Client: The target is a putative quinol monooxygenase from Actinomycetes.

Target sequence: MDLKLGVLALLEAKPEKAAEVKEFLIGGKEVVDREPGTRTWYAFQIDDTHFGIFDSFADGDARRAHLGGEIPKALGEVGPGLLAKEPELHTVDLLAVKREKGDVPS

Starting minibinder sequence: LSERIEEILRRLREIGDPRAVWYARALLGVFEGVSEEEIRRKLRRVLERFVRDEENRRRAREIAEELIEEARRLRQ

The two are predicted to dock like this:
């Protein structure tokens, strides 16, 4: 199944809350693992206070399900207390994808 | 987080869904910036969503109060 869509979220933590943002993102993996339509999910740190998430989906239904999921809900609730500003959110069309071959086809 | 908070969260993990623990940790991160009653309300809603067994819901509510009490203590 081809990955066609993504979401890029850029997050700037309040300096005194950077550790909390990092923990939030690390813990988010266990949350997203329960989302079958979220095919890839990368949480990353750029510097001490700048973080992000990039994820990908096969179609719009899968992306809509993620955007209505638990990670965006939690971020909406705790973001004002953790982040210096609102998240910068981009819904994207994936123009090219390189994927590792080697997962066994059935 | 303090060792006491981590112990309380570990007990929550034993009776619920890992997502409940993750959400609880996130709410604790904003504890000092929001009223205690608002934190309690949000935490209880999260626990009811991720802890479906009635007996475990009662235990989860007790754990939520322990979290709030410990967070209050640490803020002092």
């Amino acid at each position: 199944m081809d990955l066609k869509l993504g979401v890029l979220a850029l997050l700037e933590a309040k300096p005194e809350k950077a550790a909390e943002v990092k923990e939030f993102l690390i813990g988010g993996k266990e949350v997203v693992d329960r989302e079958p339509g979220t095919r890839t999910w990368y949480a990353f740190q750029i510097d001490d206070t700048h973080f992000g998430i990039f994820d990908s989906f096969a179609d719009g239904d899968a992306r809509r399900a993620h955007l209505g999921g638990e990670i965006p809900k939690a971020l909406g609730e705790v973001g004002p207390g953790l982040l210096a500003k609102e998240p910068e959110l981009h819904t994207v069309d994936l123009l090219a994808v390189k994927r590792e071959k080697g997962d066994v086809p059935s | 987080l303090s060792e006491r908070i981590e112990e309380i969260l570990r007990r929550l993990r034993e009776i619920g869904d890992p997502r409940a623990v993750w959400y609880a940790r996130a709410l604790l991160g904003v504890f000092e910036g929001v009223s205690e009653e608002e934190i309690r309300r949000k935490l209880r809603r999260v626990l009811e969503r991720f802890v479906r067994d009635e007996e475990n819901r009662r235990r989860a509510r007790e754990i939520a109060e322990e979290l709030i009490e410990e967070a209050r203590r640490l803020r002092q």

Consultant: All structures and changes in binding discussed here are predicted, not measured.

Client: The first trial combines Trp22Phe and Tyr23Ile in the binder's second helix. Trp22 lies against the target's Phe24, Gly27, Gly28, Val31, Glu70, Ile71 and Ala74, and hydrogen-bonds to the Phe24 backbone. Tyr23 touches Ala74 and bonds to its backbone. How does predicted affinity compare with the starting baseline?

Consultant: It falls short. Phe22 keeps most of the packing, but both hydrogen bonds disappear, and Ile23 only grazes the target's Glu70. Either substitution could be responsible.

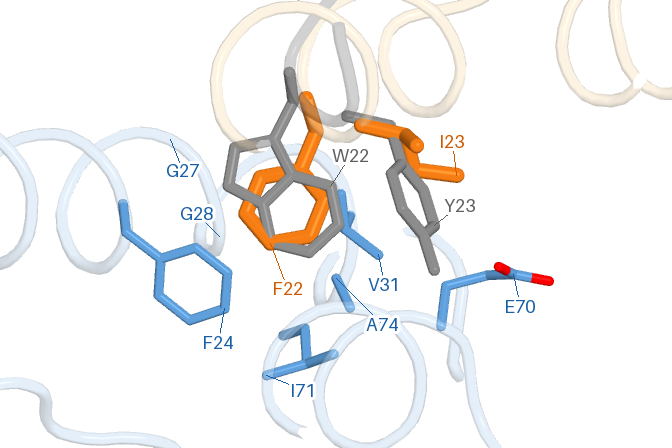
Trp22Phe and Tyr23Ile near the target's Phe24, Val31 and Ala74, with old side chains gray, new ones orange and target residues blue. These views use one predicted model apiece and draw its polar contacts as dashes; a bond that most other predictions lack is treated as absent in the text.

Client: Is Tyr23Arg with Glu32Asp favourable? Tyr23 has those Ala74 contacts, and the binder's loop residue Glu32 forms a salt bridge with the target's Lys17.

Consultant: Yes, it is predicted to be favourable, and the pair enters the baseline. Arg23 still touches Ala74 and adds salt bridges to the target's Glu70 and Glu77. Asp32 keeps the Lys17 bridge, and the binder's Leu27 now meets Glu77. A positive charge between acidic residues is the likely benefit, though it is not isolated.

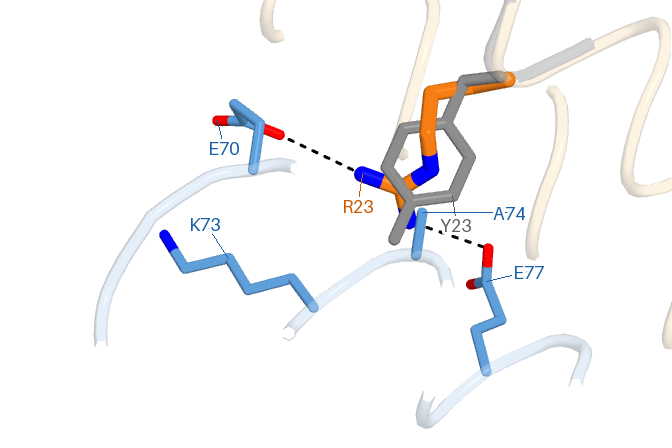
Tyr23Arg with the target's Glu70, Lys73, Ala74 and Glu77.

Client: The binder's Arg13, in the first helix, pairs with the target's Glu30, while Leu27, in the second, rests against Glu77. Do Arg13Ile and Leu27Ile make it stickier?

Consultant: No, it is predicted to be far less sticky, and the binder has no reliable placement. Isoleucine cannot form the salt bridge, and its early branching may fit poorly at 27, but these are inferences.

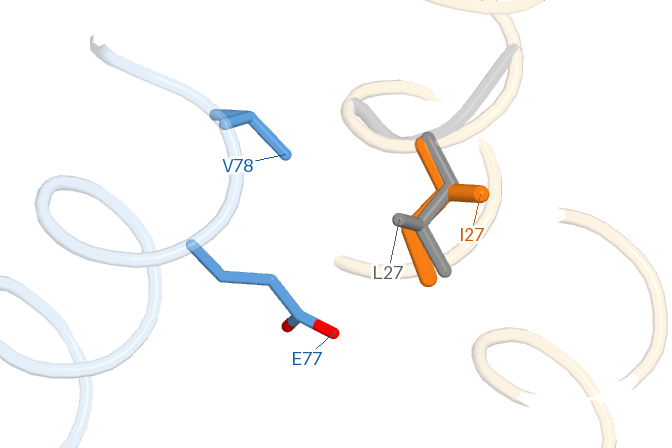
Leu27Ile beside the target's Glu77 and Val78.

Client: Next are Ala26Met and Val30Leu in the second helix. Ala26 touches the target's Phe24 and Val78; Val30 touches Val78, Gly81 and Leu82. Which should bind more tightly, variant or baseline?

Consultant: The baseline, by a wide predicted margin. The variant's position on the target is uncertain. Both side chains grow, so crowding at a snug hydrophobic contact is plausible.

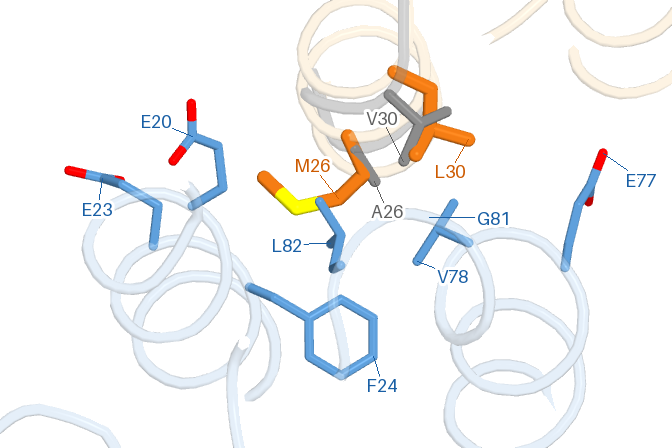
Ala26Met and Val30Leu near the target's Phe24, Val78, Gly81 and Leu82.

Client: Say whether Pro18Asp with Asp32Glu hurts or helps. The binder's Pro18, early in the second helix, touches the target's Glu30, and Asp32 pairs with Lys17.

Consultant: It hurts predicted binding. Glu32 retains its bridge, but Asp18 brings negative charge close to Glu30, and the binder's Arg13 loses its bridge to that residue. Repulsion may outweigh a new bridge between the binder's Asp17 and the target's Arg34.

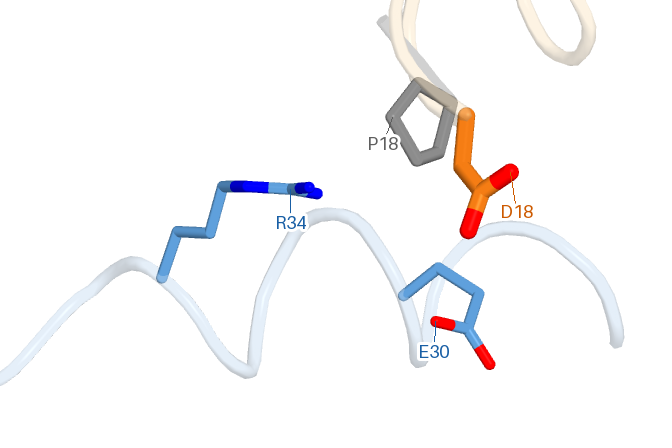
Pro18Asp with the target's Glu30 and Arg34.

Client: The binder's Arg19, in the second helix, lies against the target's Val31 and the like-charged Arg34. Val30 sits by Val78, Gly81 and Leu82. How does Arg19Tyr with Val30Asn compare?

Consultant: It falls far short in predicted affinity, with no trustworthy binding arrangement. A polar asparagine probably suits that hydrophobic patch poorly, although the tyrosine could also be at fault.

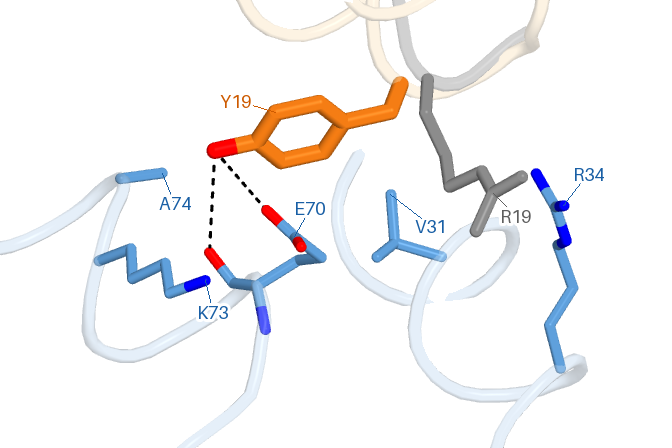
Arg19Tyr near the target's Val31, Arg34 and Glu70.

Client: Is Gly29Glu with Lys42Tyr favourable? The binder's Gly29, late in the second helix, makes a backbone hydrogen bond to the target's Lys17. Lys42, in the third helix, touches Glu77.

Consultant: No, it is computed to be very unfavourable, and where the binder sits is unclear. Glu29 would lie near the target's Glu20, while Tyr42 removes a positive charge near Glu77. Both could worsen the match to an acidic surface.

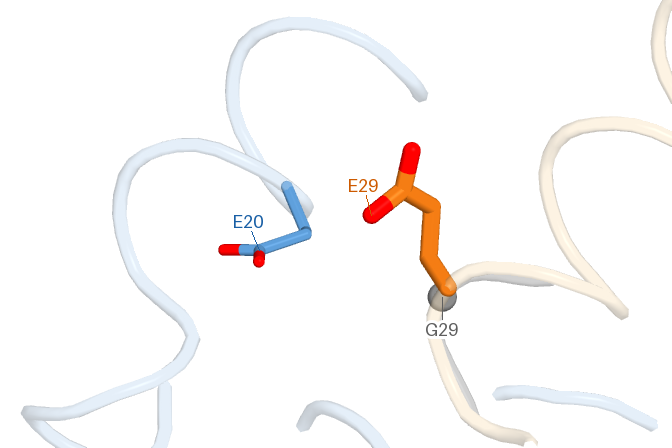
Gly29Glu beside the target's Glu20.

Client: Does Arg23Asp alone make the binder stickier? Arg23 bridges to the target's Glu70 and Glu77 and touches Ala74.

Consultant: No, far less sticky in the prediction, which finds no dependable docking. This single substitution shows that position 23 matters. Reversing its charge presumably turns attraction to the glutamates into repulsion.

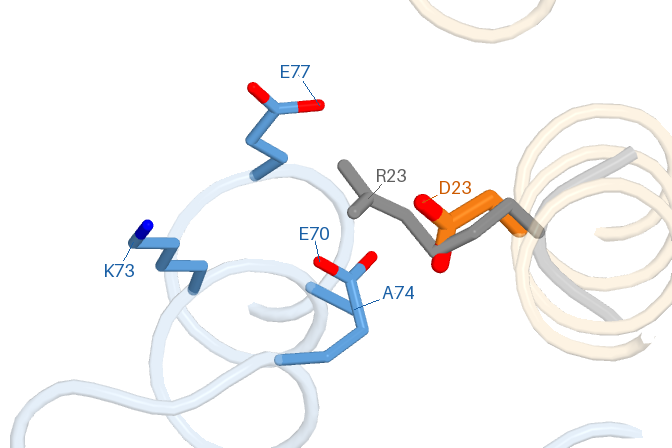
Arg23Asp among the target's Glu70, Lys73, Ala74 and Glu77.

Client: Take Arg13Phe with Phe50Tyr. The binder's Arg13 pairs with the target's Glu30, and Phe50, in the third helix, leans on Glu70. Does variant or baseline bind more tightly?

Consultant: The baseline is predicted to, by a lot. Tyr50 hydrogen-bonds to Glu70, but Phe13 makes no lasting contact. Losing the Glu30 bridge is a plausible cause, consistent with the Arg13Ile trial, though neither isolates it.

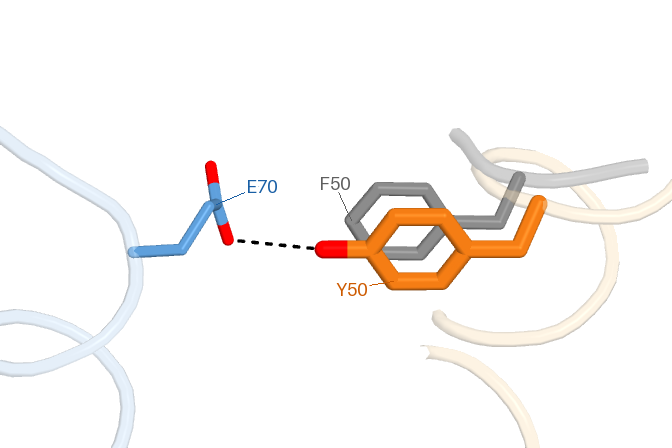
Phe50Tyr beside the target's Glu70.

Client: Does Arg23Tyr with Asp32Gln hurt or help? Binder Arg23 bridges to the target's Glu70 and Glu77, and Asp32 to Lys17.

Consultant: It hurts, according to the prediction. Tyr23 keeps only the Ala74 contact, Gln32 just brushes Lys17, and the binder's Leu27 leaves Glu77. Neutral side chains cannot make those salt bridges, which probably explains the decline.

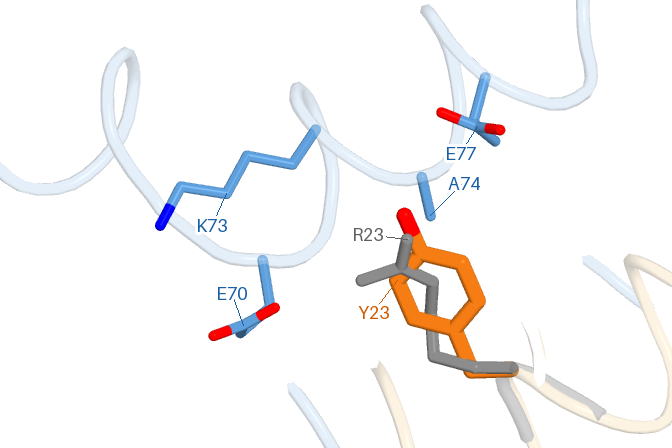
Arg23Tyr with the target's Glu70, Ala74 and Glu77.

Client: How does Gly29Met compare with the baseline? The binder's Gly29 offers only its backbone bond to the target's Lys17.

Consultant: It outperforms the baseline in predicted affinity and is carried forward. Met29 keeps that bond and settles against the target's Glu20, Glu23 and Phe24, while the binder's Arg23 gains contact with Lys73. A flexible, uncharged side chain seems to fill space that glycine leaves empty. Methionine also generally suits a helix better.

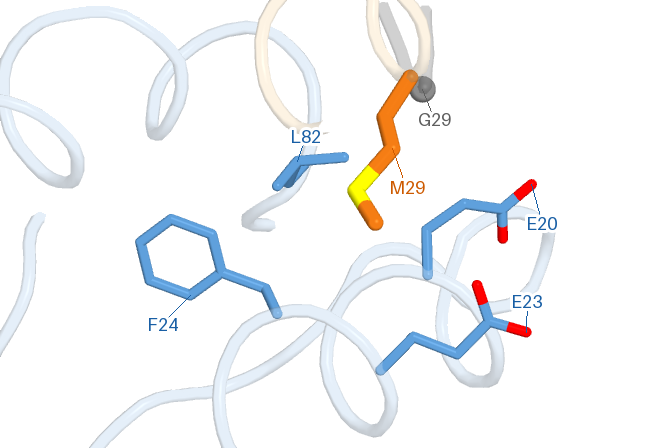
Gly29Met near the target's Glu20, Glu23, Phe24 and Leu82.

Client: Is Arg19Lys with Leu27Asp favourable? The binder's Arg19 touches the target's Val31 and Arg34, and Leu27 touches Glu77.

Consultant: No, it is predicted to be strongly unfavourable. Lys19 contacts Val31 and Glu70, while Asp27 hardly reaches Val78. The binder's Lys42 loses Glu77, and Arg23 loses Lys73. Putting an acid near Glu77 looks more disruptive than exchanging basic residues, but their effects are not separated.

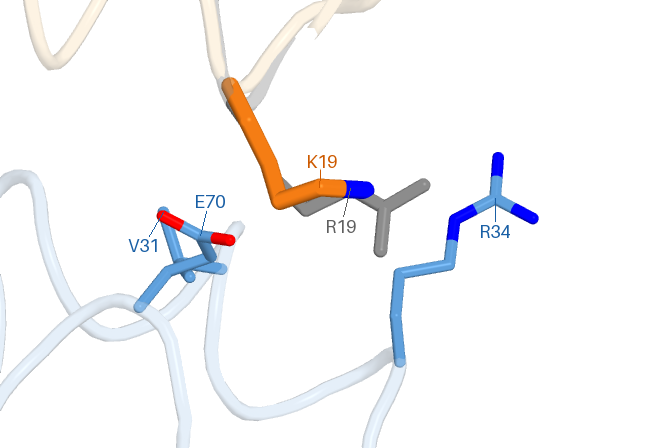
Arg19Lys with the target's Val31, Arg34 and Glu70.

Client: Does Val51Ala make the binder stickier? Val51 sits in a binder loop with no consistent target contact.

Consultant: No, it is predicted to be about equally sticky, so the baseline stays. Ala51 also stays clear of the target, which probably explains the indifference.

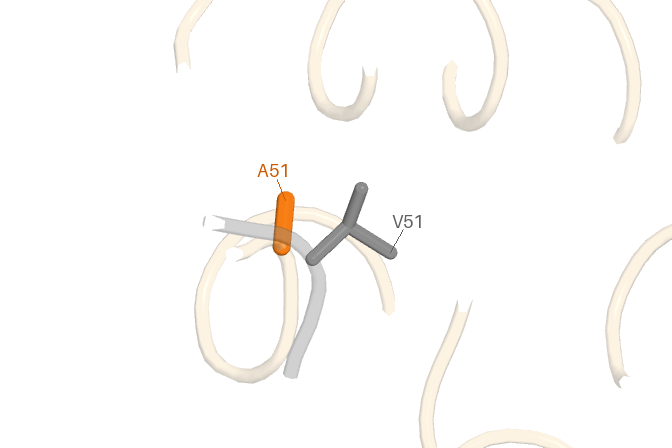
Val51Ala, with no target residue close enough to be drawn.

Client: Consider Leu1Met with Trp22Phe. The binder's terminal Leu1 has no stable contact. Trp22 bonds to the target's Phe24 backbone and lies against Phe24, Gly27, Gly28, Val31, Ile71 and Ala74. Which binds more tightly, variant or baseline?

Consultant: The variant is predicted to, and it becomes the baseline. Phe22 preserves the packing without the hydrogen bond, and Met1 skims the target's Glu23. The binder's Arg19 trades the like-charged Arg34 for Glu70, and Met29 reaches Leu82. Those shifts may help, but neither substitution earns the credit alone. Trp22Phe also features in the first trial, so that setback may reflect Tyr23Ile or the different surrounding sequence.

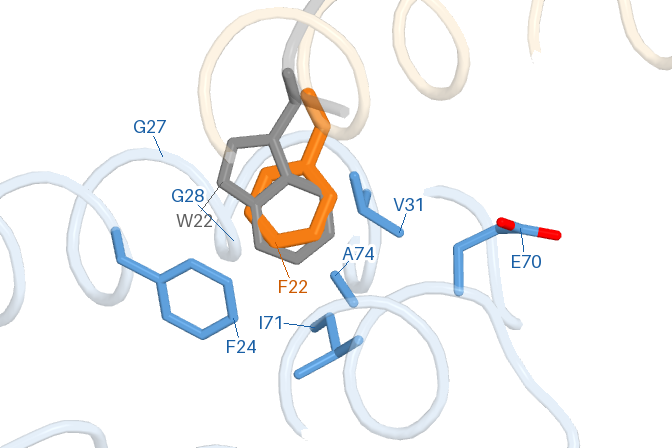
Trp22Phe among the target's Phe24, Gly27, Gly28, Val31, Ile71 and Ala74.

Client: Say whether Leu27Arg with Met29Leu hurts or helps. Binder Leu27 touches the target's Glu77. Met29 bonds to Lys17 and touches Glu20, Glu23, Phe24 and Leu82.

Consultant: It hurts predicted binding greatly. Arg27 bridges to Glu77 and touches Val78, and the binder's Met1 gains a backbone bond to Glu23. However, Leu29 loses Lys17 and Leu82, while the binder's Lys42 loses Glu77 and Arg23 loses Lys73. Branched leucine may lack methionine's reach, and Arg27 may displace Lys42, so an added salt bridge is no guarantee.

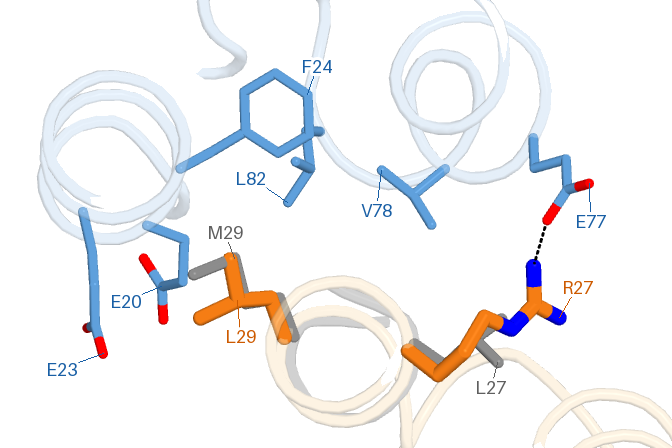
Leu27Arg and Met29Leu near the target's Glu20, Phe24, Glu77 and Leu82.

Client: How does Phe22Leu compare? The binder's Phe22 fills the space lined by the target's Phe24, Gly27, Gly28, Val31, Ile71 and Ala74.

Consultant: Its predicted affinity falls far short, and no convincing bound arrangement emerges. Being hydrophobic is apparently not enough here. A broad, flat ring probably covers the glycine-lined surface in a way leucine cannot.

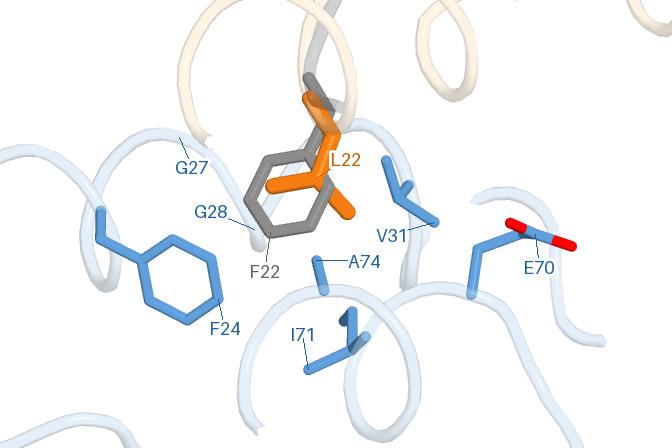
Phe22Leu among the target's Phe24, Gly27, Gly28, Val31 and Ile71.

Client: Is Leu27Ser with Arg49Gln favourable? Binder Leu27 touches the target's Glu77. Arg49, in the third helix, bridges to Glu70 but lies near the like-charged Lys73.

Consultant: No, it is modelled as unfavourable. Gln49 avoids the repulsion but swaps the salt bridge for a hydrogen bond to Glu70. Ser27 scarcely meets Val78, and the binder's Lys42 loses Glu77. Reduced packing and charge pairing may both contribute.

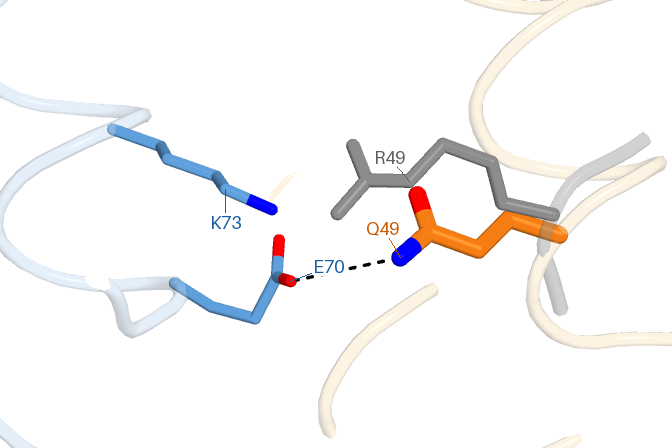
Arg49Gln with the target's Glu70 and Lys73.

Client: Do Phe22His and Phe50Tyr make the binder stickier? Its Phe22 spans the target surface from Phe24 and Val31 to Ile71 and Ala74, and Phe50 touches Glu70.

Consultant: No, far less sticky by prediction. His22 bonds to the Phe24 backbone but loses Ile71 and Ala74. Tyr50 bonds to Glu70, while the binder's Arg49 loses its bridge there, though Arg23 adds packing with Glu70 and Lys42 gains a bridge to Glu77. The smaller, polar ring may fill the site poorly, but Tyr50, present in another poor variant, could share the blame.

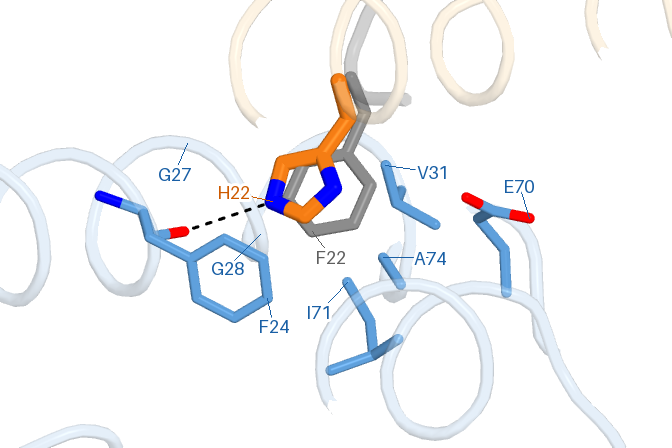
Phe22His near the target's Phe24, Val31, Ile71 and Ala74.

Client: Which design is best overall?

Consultant: The one carrying Leu1Met, Trp22Phe, Tyr23Arg, Gly29Met and Glu32Asp. It is predicted to bind far better than the start, with a confidently modelled interface.

Final sequence: MSERIEEILRRLREIGDPRAVFRARALLMVFDGVSEEEIRRKLRRVLERFVRDEENRRRAREIAEELIEEARRLRQ

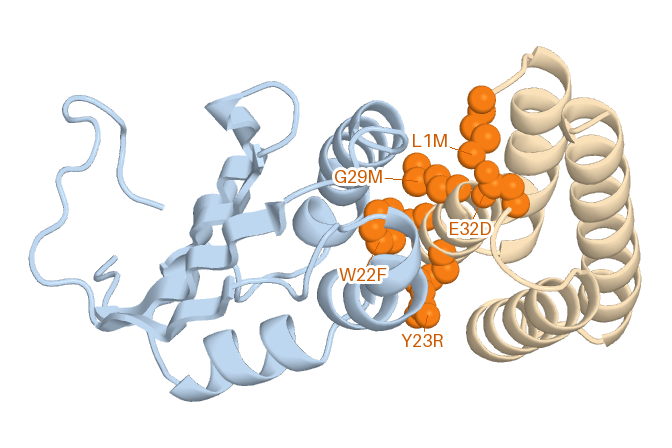
The whole final complex, with the target pale blue, the binder pale orange and side chains that differ from the start as orange spheres.

Client: What does this target want from a binder?

Consultant: The predictions favour a helix with a hydrophobic centre and matching charges around it. Binder position 22 suits a large aromatic, phenylalanine or tryptophan, spanning the target's Phe24, Val31 and Ile71. Small, nonpolar Ala26 and Val30 fit around the target's Val78, Leu27 rests on Glu77, and flexible Met29 reaches Phe24 and Leu82.

Around that centre, they favour arginine at binder position 23 between the target's Glu70 and Glu77, with Arg13 facing Glu30, Arg49 facing Glu70, Lys42 near Glu77 and an acid at 32 facing Lys17.

They most clearly disfavour aspartate at 23 and leucine at 22, each tried alone. Paired substitutions also suggest avoiding acids at 18, 27 and 29, extra bulk at 26 and 30, and new polar bonds that cost existing packing.